# A nanobody against a bacterial DUF2958 domain-containing protein

The target is a DUF2958 domain-containing protein from bacteria.

Target sequence: MKLLTKAIENKFAKTGDLSQTPIDDITVICKWFNPCGSHTWYVYERLDDDIFMAFVTDGNPMFAECGTVSLAELQSVTLPFGMSIERDINFEPRPLREIIDTIKAGGHV

Starting nanobody, numbered sequentially along the chain: QLQLVESGGGLVQAGGSMRLSCAASRNIKYLDVGWHRQAPGKQRELVAKIRGTSTDYADSVKGRFTISRDNTKNTVYLQMNSLKVEDTAVYYCAAGYSASIIVYWGQGTQVTVSS

The two are predicted to dock like this:
Amino acid sequence: MKLLTKAIENKFAKTGDLSQTPIDDITVICKWFNPCGSHTWYVYERLDDDIFMAFVTDGNPMFAECGTVSLAELQSVTLPFGMSIERDINFEPRPLREIIDTIKAGGHV
Amino acid sequence: QLQLVESGGGLVQAGGSMRLSCAASRNIKYLDVGWHRQAPGKQRELVAKIRGTSTDYADSVKGRFTISRDNTKNTVYLQMNSLKVEDTAVYYCAAGYSASIIVYWGQGTQVTVSS
């Protein structure tokens, strides 16, 4: 499972630098998740070739927050039964604000 | 794989100053970096932490220690002033990405404060 496809790379390139963008104007581009647990990354900005900004949850809404994550680090994770961190192929880009509000309220996106 | 190498420790008299360095093998701009210490017979404790421009300190070192970063050298510093005998410990650098579940540790550098 590729976490980063050419189509997704193009979406991040088109979005560009979000450092001056209000959170309400940010769109989440892709979703990565641990299929053997609750960790989920809602990825919205590419900072360099390897580092991304994401809204992350471990399944507990209290501790969900935005932060940095390494693509290489996620690709290196080995899970039971030869599984790895996956990309949700059914995820459609949507507003970061909507995702934050849903996750903080205990919902699912 | 993120690698961290501490340096700058040694022997110093009480009231003195010392600067520790933590050199990272990757760009530190996006890392959360902290200094921890462990004195003999005690548990390891967080001393100082930096994320971007935000810093946080243990109460026991506030006003005496300053954490800073130099992104051009991929290095985080701990400036320790007004050192006390109780600051004697092995000091460890720790780092990770804030949305990550992995924390990387250096091997430590000894700081000994003599009276």
């Amino acid at each position: 499972m590729k976490l980063l496809t050419k189509a997704i790379e193009n979406k991040f390139a088109k979005t560009g630098d979000l450092s001056q963008t209000p959170i309400d104007d940010i769109t989440v581009i892709c979703k990565w998740f641990n299929p053997c647990g609750s960790h989920t990354w809602y990825v919205y900005e590419r900072l360099d070739d390897d580092i991304f900004m994401a809204f992350v949850t471990d399944g507990n809404p209290m501790f969900a927050e935005c932060g940095t994550v390494s693509l290489a680090e996620l690709q290196s994770v080995t899970l039971p039964f030869g599984m790895s961190i996956e990309r949700d192929i059914n995820f459609e880009p949507r507003p970061l604000r909507e995702i934050i509000d849903t996750i903080k309220a205990g919902g699912h996106v | 794989q993120l690698q961290l190498v501490e340096s700058g420790g040694g022997l110093v008299q009480a009231g003195g100053s010392m600067r520790l360095s933590c050199a990272a093998s990757r760009n530190i701009k996006y890392l959360d970096v902290g200094w921890h210490r462990q004195a003999p017979g005690k548990q390891r404790e967080l001393v100082a932490k930096i994320r971007g421009t935000s810093t946080d300190y243990a109460d026991s070192v506030k006003g005496r220690f300053t954490i800073s970063r130099d992104n051009t050298k991929n290095t985080v510093y701990l400036q320790m002033n007004s050192l006390k005998v109780e600051d004697t410990a092995v000091y460890y650098c720790a780092a990770g990405y804030s949305a990550s579940i992995i924390v990387y540790w250096g091997q430590g550098t000894q700081v000994t404060v003599s009276s």

All structures and binding outcomes described here are computed predictions, not measurements.

## The middle of CDR3

Ala99→Glu is predicted to reduce affinity sharply compared with the parent, meaning the best design so far. The binder's Ala99 lies against target Val56, Gly67 and Thr68, with its backbone hydrogen-bonded to Trp41 and Thr68. The mutant has no reliable pose, probably because a long, charged side chain cannot fit this close, partly nonpolar site.

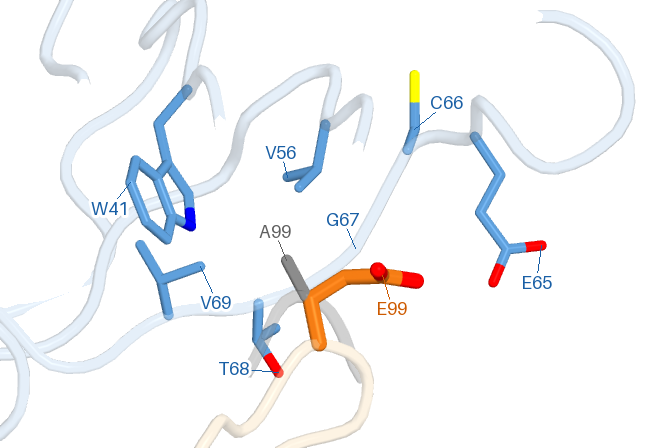
Ala99→Glu, with the old side chain gray, the new one orange, and target residues including Trp41, Val56 and Thr68 blue. Here and below, any dashes link polar atoms that lie close in one sampled model; the text counts only contacts that most of the models share.

If Tyr97→Leu, Ser98→Gln and Ser100→Tyr are applied together, binding is expected to go down. In the parent, Tyr97 rests on target Ile51, Thr68 and Ser70, while Ser98 and Ser100 hydrogen-bond to target Thr68 and Glu73, respectively. The mutant's placement is uncertain, and no single mutation can be blamed.

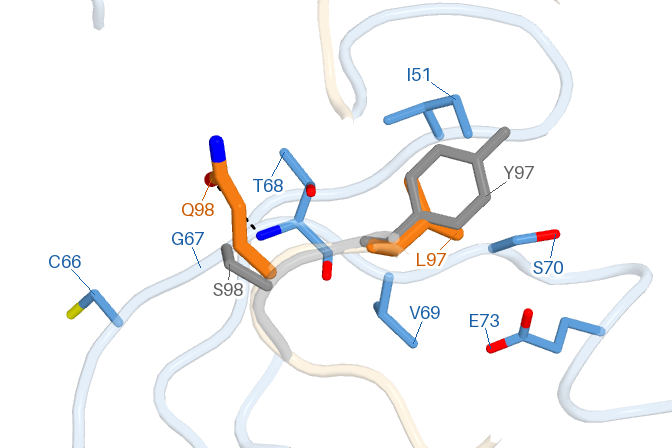
Tyr97→Leu and Ser98→Gln beside target Ile51, Thr68 and Ser70.

Predicted affinity following Arg26→His, Tyr30→Phe and Ala99→Arg decreases greatly. In the parent's CDR1, Arg26 forms a salt bridge with target Asp50, and Tyr30 covers target Leu47, Ile51 and Thr68. No convincing complex emerges. Arginine may crowd the alanine site, though its effect is not isolated.

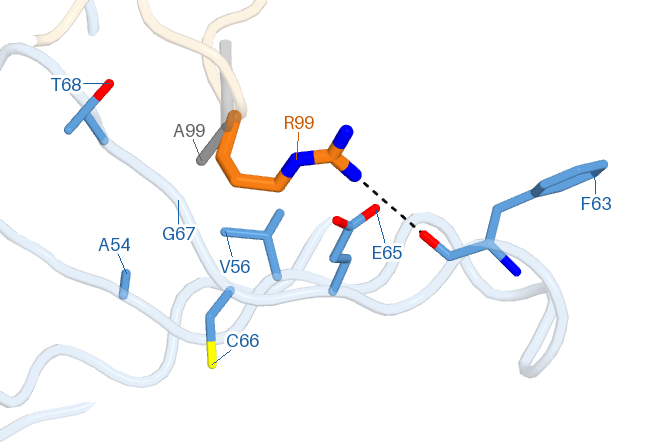
Ala99→Arg with target Val56, Phe63, Gly67 and Thr68.

## CDR2 and CDR1

The modelled interface for Arg51→Tyr is likely far worse than the parent's. The binder's Arg51, in CDR2, only grazes target Glu65, yet the mutant lacks a dependable pose. Lost charge attraction may contribute, but so light a contact hardly explains the size of the drop.

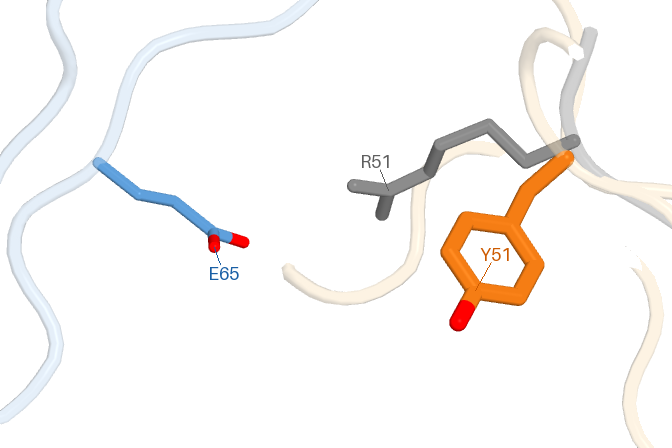
Arg51→Tyr laid onto the parent's pose, near target Glu65.

The predicted outcome for Tyr30→Asp, Arg51→Asn and Ile102→Tyr is a large loss. These mutations remove the ring against target Leu47 and Ile51, remove the positive charge near Glu65, and enlarge the side chain resting on Glu73. The new contacts are uncertain, although a more negative binder plausibly suits this acidic surface poorly.

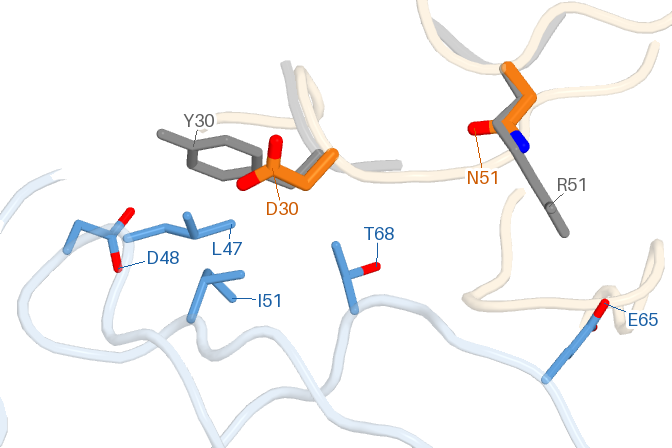
Tyr30→Asp and Arg51→Asn laid onto the parent's pose, with target Leu47, Ile51 and Glu65.

Tyr30→Phe alone is predicted to weaken binding greatly. The parent's tyrosine packs against target Leu47, Ile51 and Thr68 and bonds to Thr68 through its backbone. Phenylalanine could in principle do both, yet the mutant cannot be placed reliably. The hydroxyl appears to matter for a reason the contacts do not reveal.

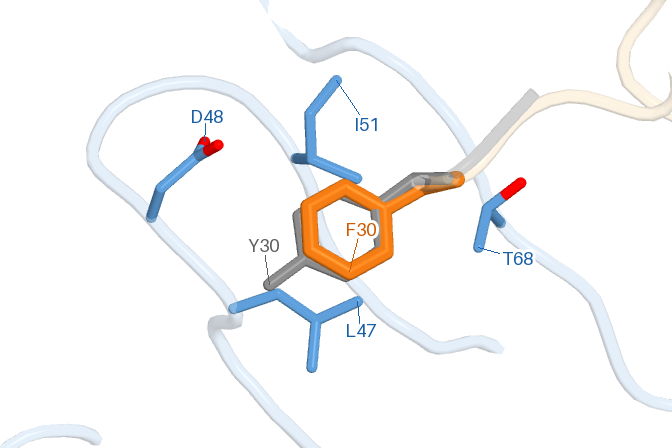
Tyr30→Phe laid onto the parent's pose, with target Leu47, Asp48, Ile51 and Thr68.

## Along CDR3

If Gly96→Lys is applied, computed binding goes up, and this mutant becomes the parent. Neither residue touches the target consistently, so direct contacts do not explain the gain. Lysine might restrict the loop's flexibility or add long-range attraction to the target's acidic residues.

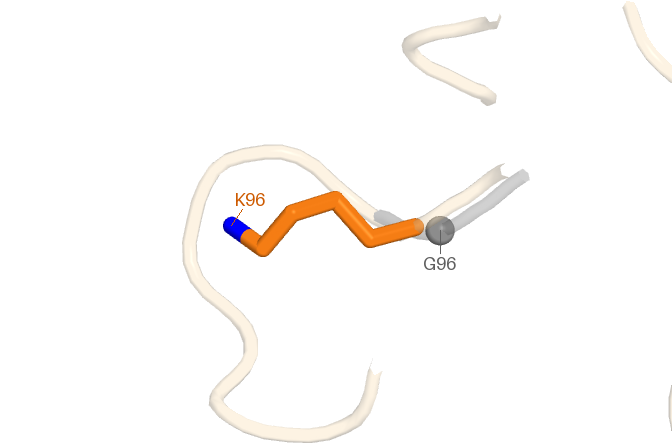
Gly96→Lys, with no target residue close enough to be drawn.

Following Tyr30→Met, Tyr97→Leu and Ser98→Tyr, predicted affinity falls far below that of the new parent. Both rings that meet target Ile51 and Thr68 are gone, and a bulky residue replaces the serine bonded to Thr68. Without a trustworthy pose, lost packing cannot be distinguished from crowding.

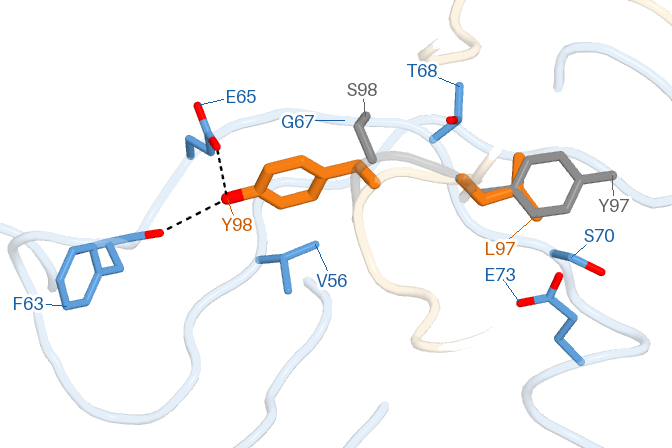
Tyr97→Leu and Ser98→Tyr with target Val56, Phe63, Thr68 and Ser70.

The computed interface for Ser100→Asp is likely much poorer than the parent's. The binder's Ser100 hydrogen-bonds to Glu73, on a target helix. Aspartate would bring two negative charges together, which may be why no clear binding mode appears.

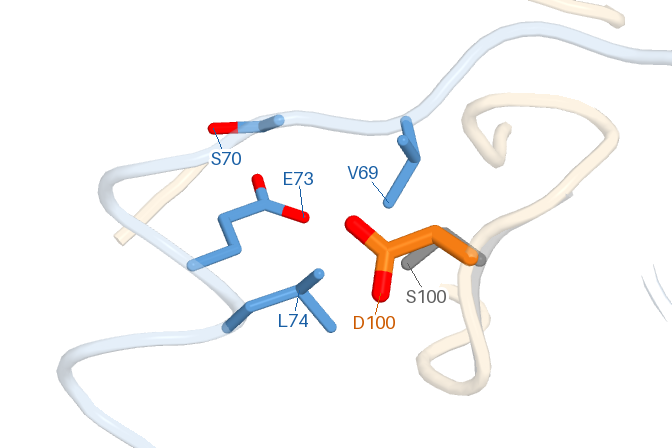
Ser100→Asp near target Val69, Ser70, Glu73 and Leu74.

The expected result of Tyr97→Pro, Ser100→Gly and Ile102→Asn is a loss. Proline still touches target Thr68 but gives up Ile51 and Ser70. Gly100 trades the serine's bond to target Glu73 for backbone pairing with Thr68, and Asn102 adds hydrogen bonds to Glu73. The binder's Ile101 shifts from target His39 to Trp41 and gains a backbone bond to Glu73, while its Tyr104 loses a bond to that glutamate. The lost aromatic packing may outweigh the new bonds.

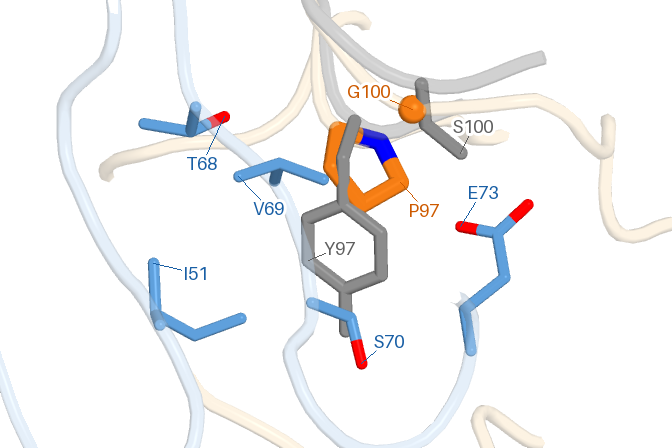
Tyr97→Pro and Ser100→Gly with target Ile51, Thr68, Ser70 and Glu73.

Tyr97→Asn is predicted to reduce affinity steeply. The mutant has no well-defined pose, and a short amide probably cannot replace a ring spanning target Ile51, Thr68 and Ser70.

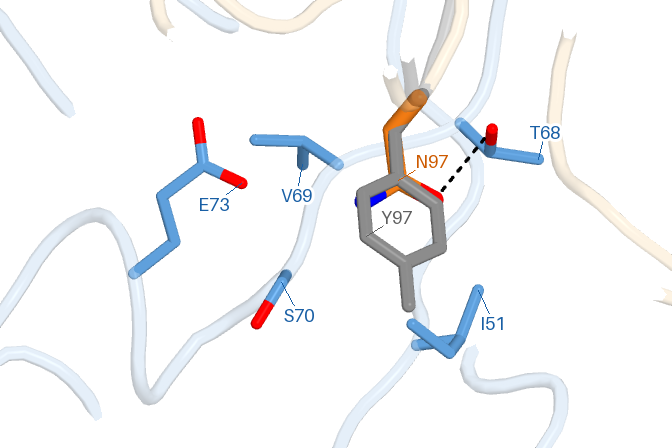
Tyr97→Asn beside target Ile51, Thr68 and Ser70.

If Tyr97→Ser is applied instead, binding is again expected to drop sharply, with no credible complex. Serine offers a hydroxyl without a ring, so the result suggests that this target patch needs broad packing.

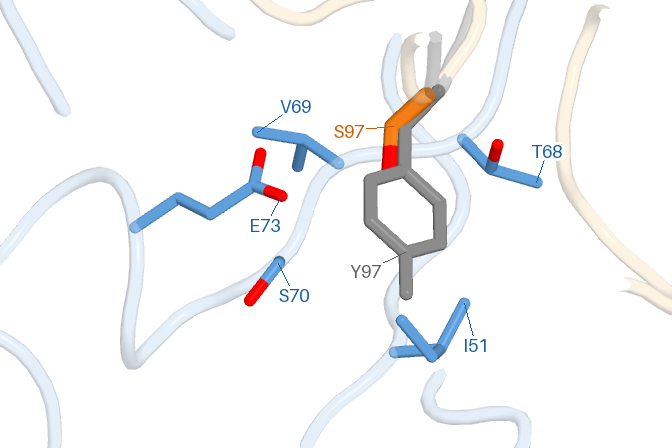
Tyr97→Ser with target Ile51, Thr68, Ser70 and Glu73.

## Around target Ile51 and His39

Modelled affinity following Tyr30→Gln, Tyr97→Phe and Ile101→Thr decreases. Phe97 keeps the tyrosine's packing partners. Gln30 retains its backbone bond and its contact with target Leu47 and Ile51, but stops packing against Thr68, and Thr101 only brushes target His39. The binder's Ser98 gains a bond to Thr68, so thinner packing is a plausible cause, though no mutation is isolated.

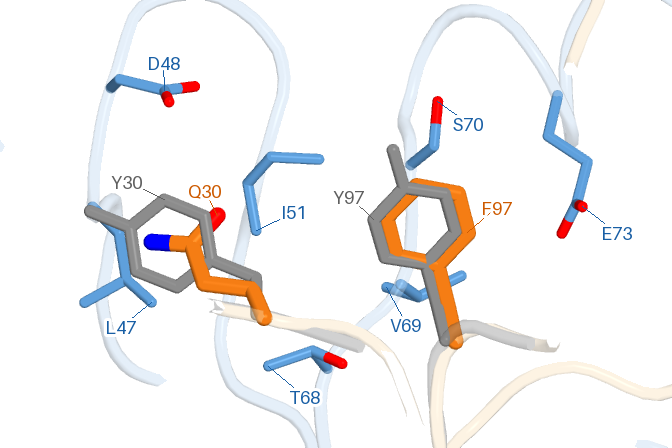
Tyr97→Phe and Tyr30→Gln with target Leu47, Ile51, Thr68 and Ser70.

The predicted interface for Arg26→Tyr is likely on a par with the parent's. The salt bridge to target Asp50 gives way to a hydrogen bond with Asp48 and packing against Ile51. The exchange appears even, and the parent keeps arginine.

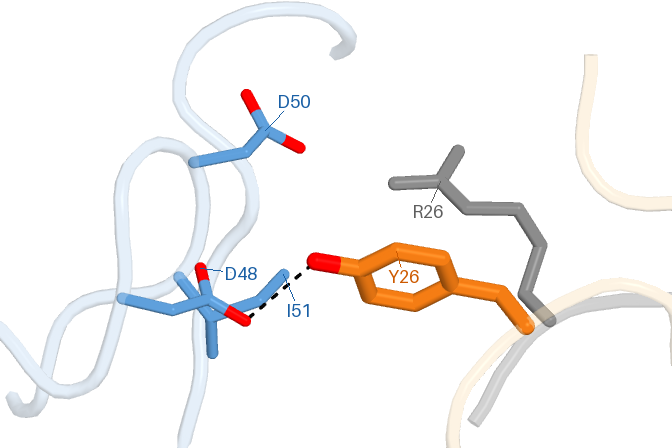
Arg26→Tyr near target Asp48, Asp50 and Ile51.

The computed outcome for Ser98→Gly, Ala99→Ser and Ile101→Leu is a loss. Gly98 keeps its backbone bonds to target Thr68 but loses the one made by the hydroxyl. Ser99 gains a bond to the backbone of target Gly67 while losing packing against Thr68, and Leu101 reaches target Trp41 as well as His39. A looser loop or a polar group beside target Val56 could offset these additions.

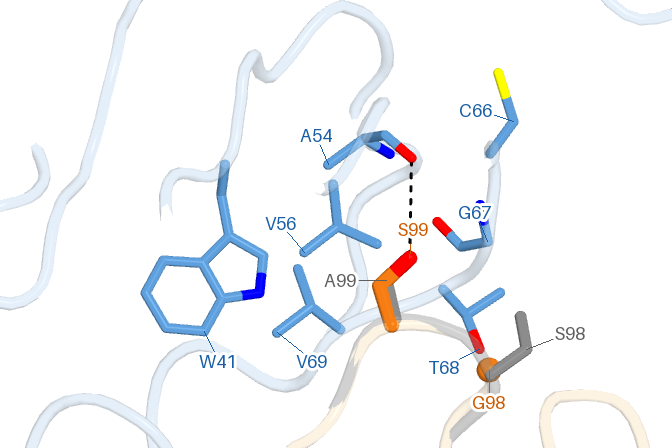
Ala99→Ser and Ser98→Gly with target Trp41, Val56, Gly67 and Thr68.

## The target helix and its neighbouring strand

Ser100→Gln is predicted to lower affinity greatly. Glutamine could hydrogen-bond to target Glu73 as serine does, yet the mutant finds no reliable pose. Alongside the aspartate and tyrosine mutants, this suggests that space at binder position 100 is limited.

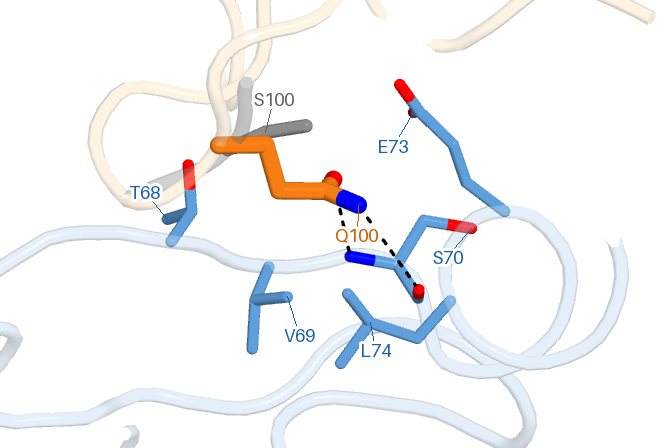
Ser100→Gln beside target Thr68, Val69 and Glu73.

If Ile102→Thr is applied, predicted binding stays about flat. Threonine keeps the packing against target Glu73 and adds side-chain and backbone hydrogen bonds to it. These may only repay the cost of displacing water, and the mutation is not carried forward.

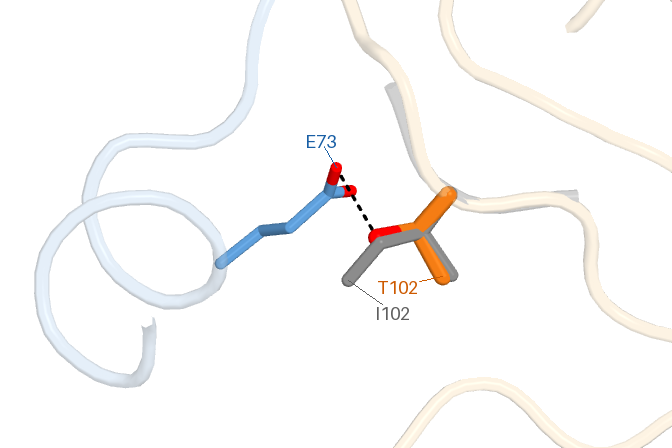
Ile102→Thr next to target Glu73.

Computed affinity following Ser98→Thr, Ser100→Gly and Ile102→Arg increases greatly, and this mutant becomes the parent. Thr98 keeps the serine's bonds to target Thr68 and adds another. Gly100 gives up target Glu73 to pair with the Thr68 backbone, while Arg102 lies against Glu73 and bonds to it through its own backbone, without a salt bridge. The binder's Ile101 gains packing against target Trp41 and a backbone bond to Glu73, although Arg26 loses its bridge to target Asp50.

Glycine may let the loop settle closer to the target strand. However, it also appears in the unfavorable Pro97 mutant, and the credit here belongs to the combination.

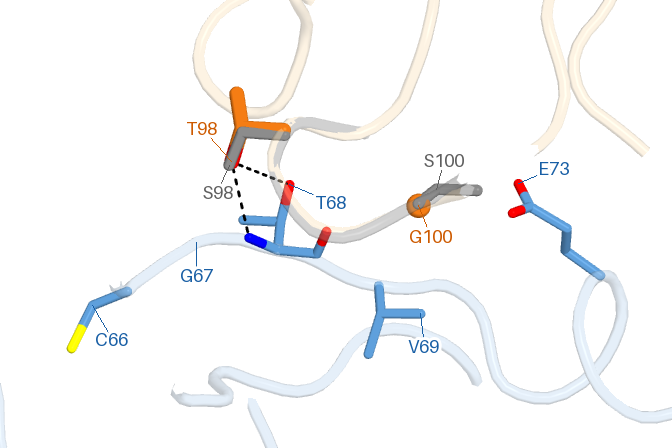
Ser98→Thr and Ser100→Gly with target Gly67, Thr68, Val69 and Glu73.

The modelled interface for Tyr30→Asn, Tyr97→Arg and Tyr104→Phe is likely far worse than this parent's. Asn30 retains only packing against target Thr68, Arg97 exchanges target Ile51 and Ser70 for Val69, and Phe104 loses hold of target Glu73. The binder's Thr98 also slips toward target Glu65 and Gly67, shedding most of its bonding to Thr68. Together, the tyrosines may help keep CDR3 aligned.

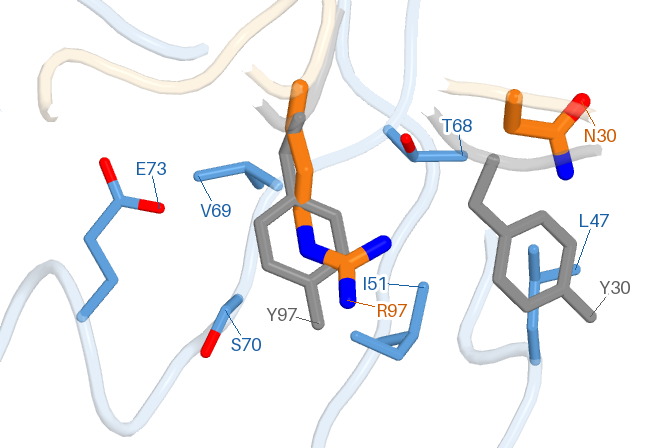
Tyr97→Arg and Tyr30→Asn with target Leu47, Ile51, Thr68 and Val69.

## The assembled interface

The best design carries Gly96→Lys, Ser98→Thr, Ser100→Gly and Ile102→Arg, and is predicted to bind far better than the starting nanobody.

Final sequence: QLQLVESGGGLVQAGGSMRLSCAASRNIKYLDVGWHRQAPGKQRELVAKIRGTSTDYADSVKGRFTISRDNTKNTVYLQMNSLKVEDTAVYYCAAKYTAGIRVYWGQGTQVTVSS

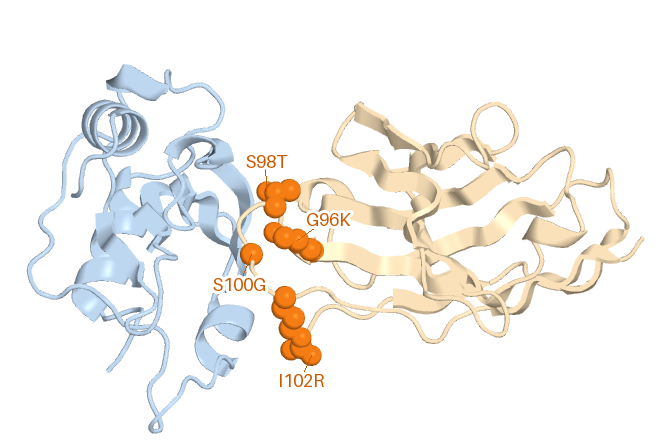
The final complex, with the target pale blue, the binder pale orange, and side chains that differ from the start as orange spheres.

The predictions favor a CDR3 whose backbone pairs with the target strand at Thr68, using compact residues: threonine at binder position 98, alanine at 99 and glycine at 100. Tyrosines at binder positions 30 and 97 cover the adjoining target patch of Leu47, Ile51, Thr68 and Ser70. The binder's Ile101 supplies nonpolar packing against target His39 and Trp41, while its backbone, that of Arg102 and the Tyr104 hydroxyl bond to target Glu73.

The predictions also favor the binder's Lys96, despite its lack of steady contact, and Arg51, which forms a salt bridge with target Glu65 in the final model. Binder positions 26 and 102 tolerate some variation. The changes to avoid are large or acidic side chains at binder positions 98 to 100, replacement of Arg51, and loss of the tyrosine at 30 or 97, including just the hydroxyl at 30.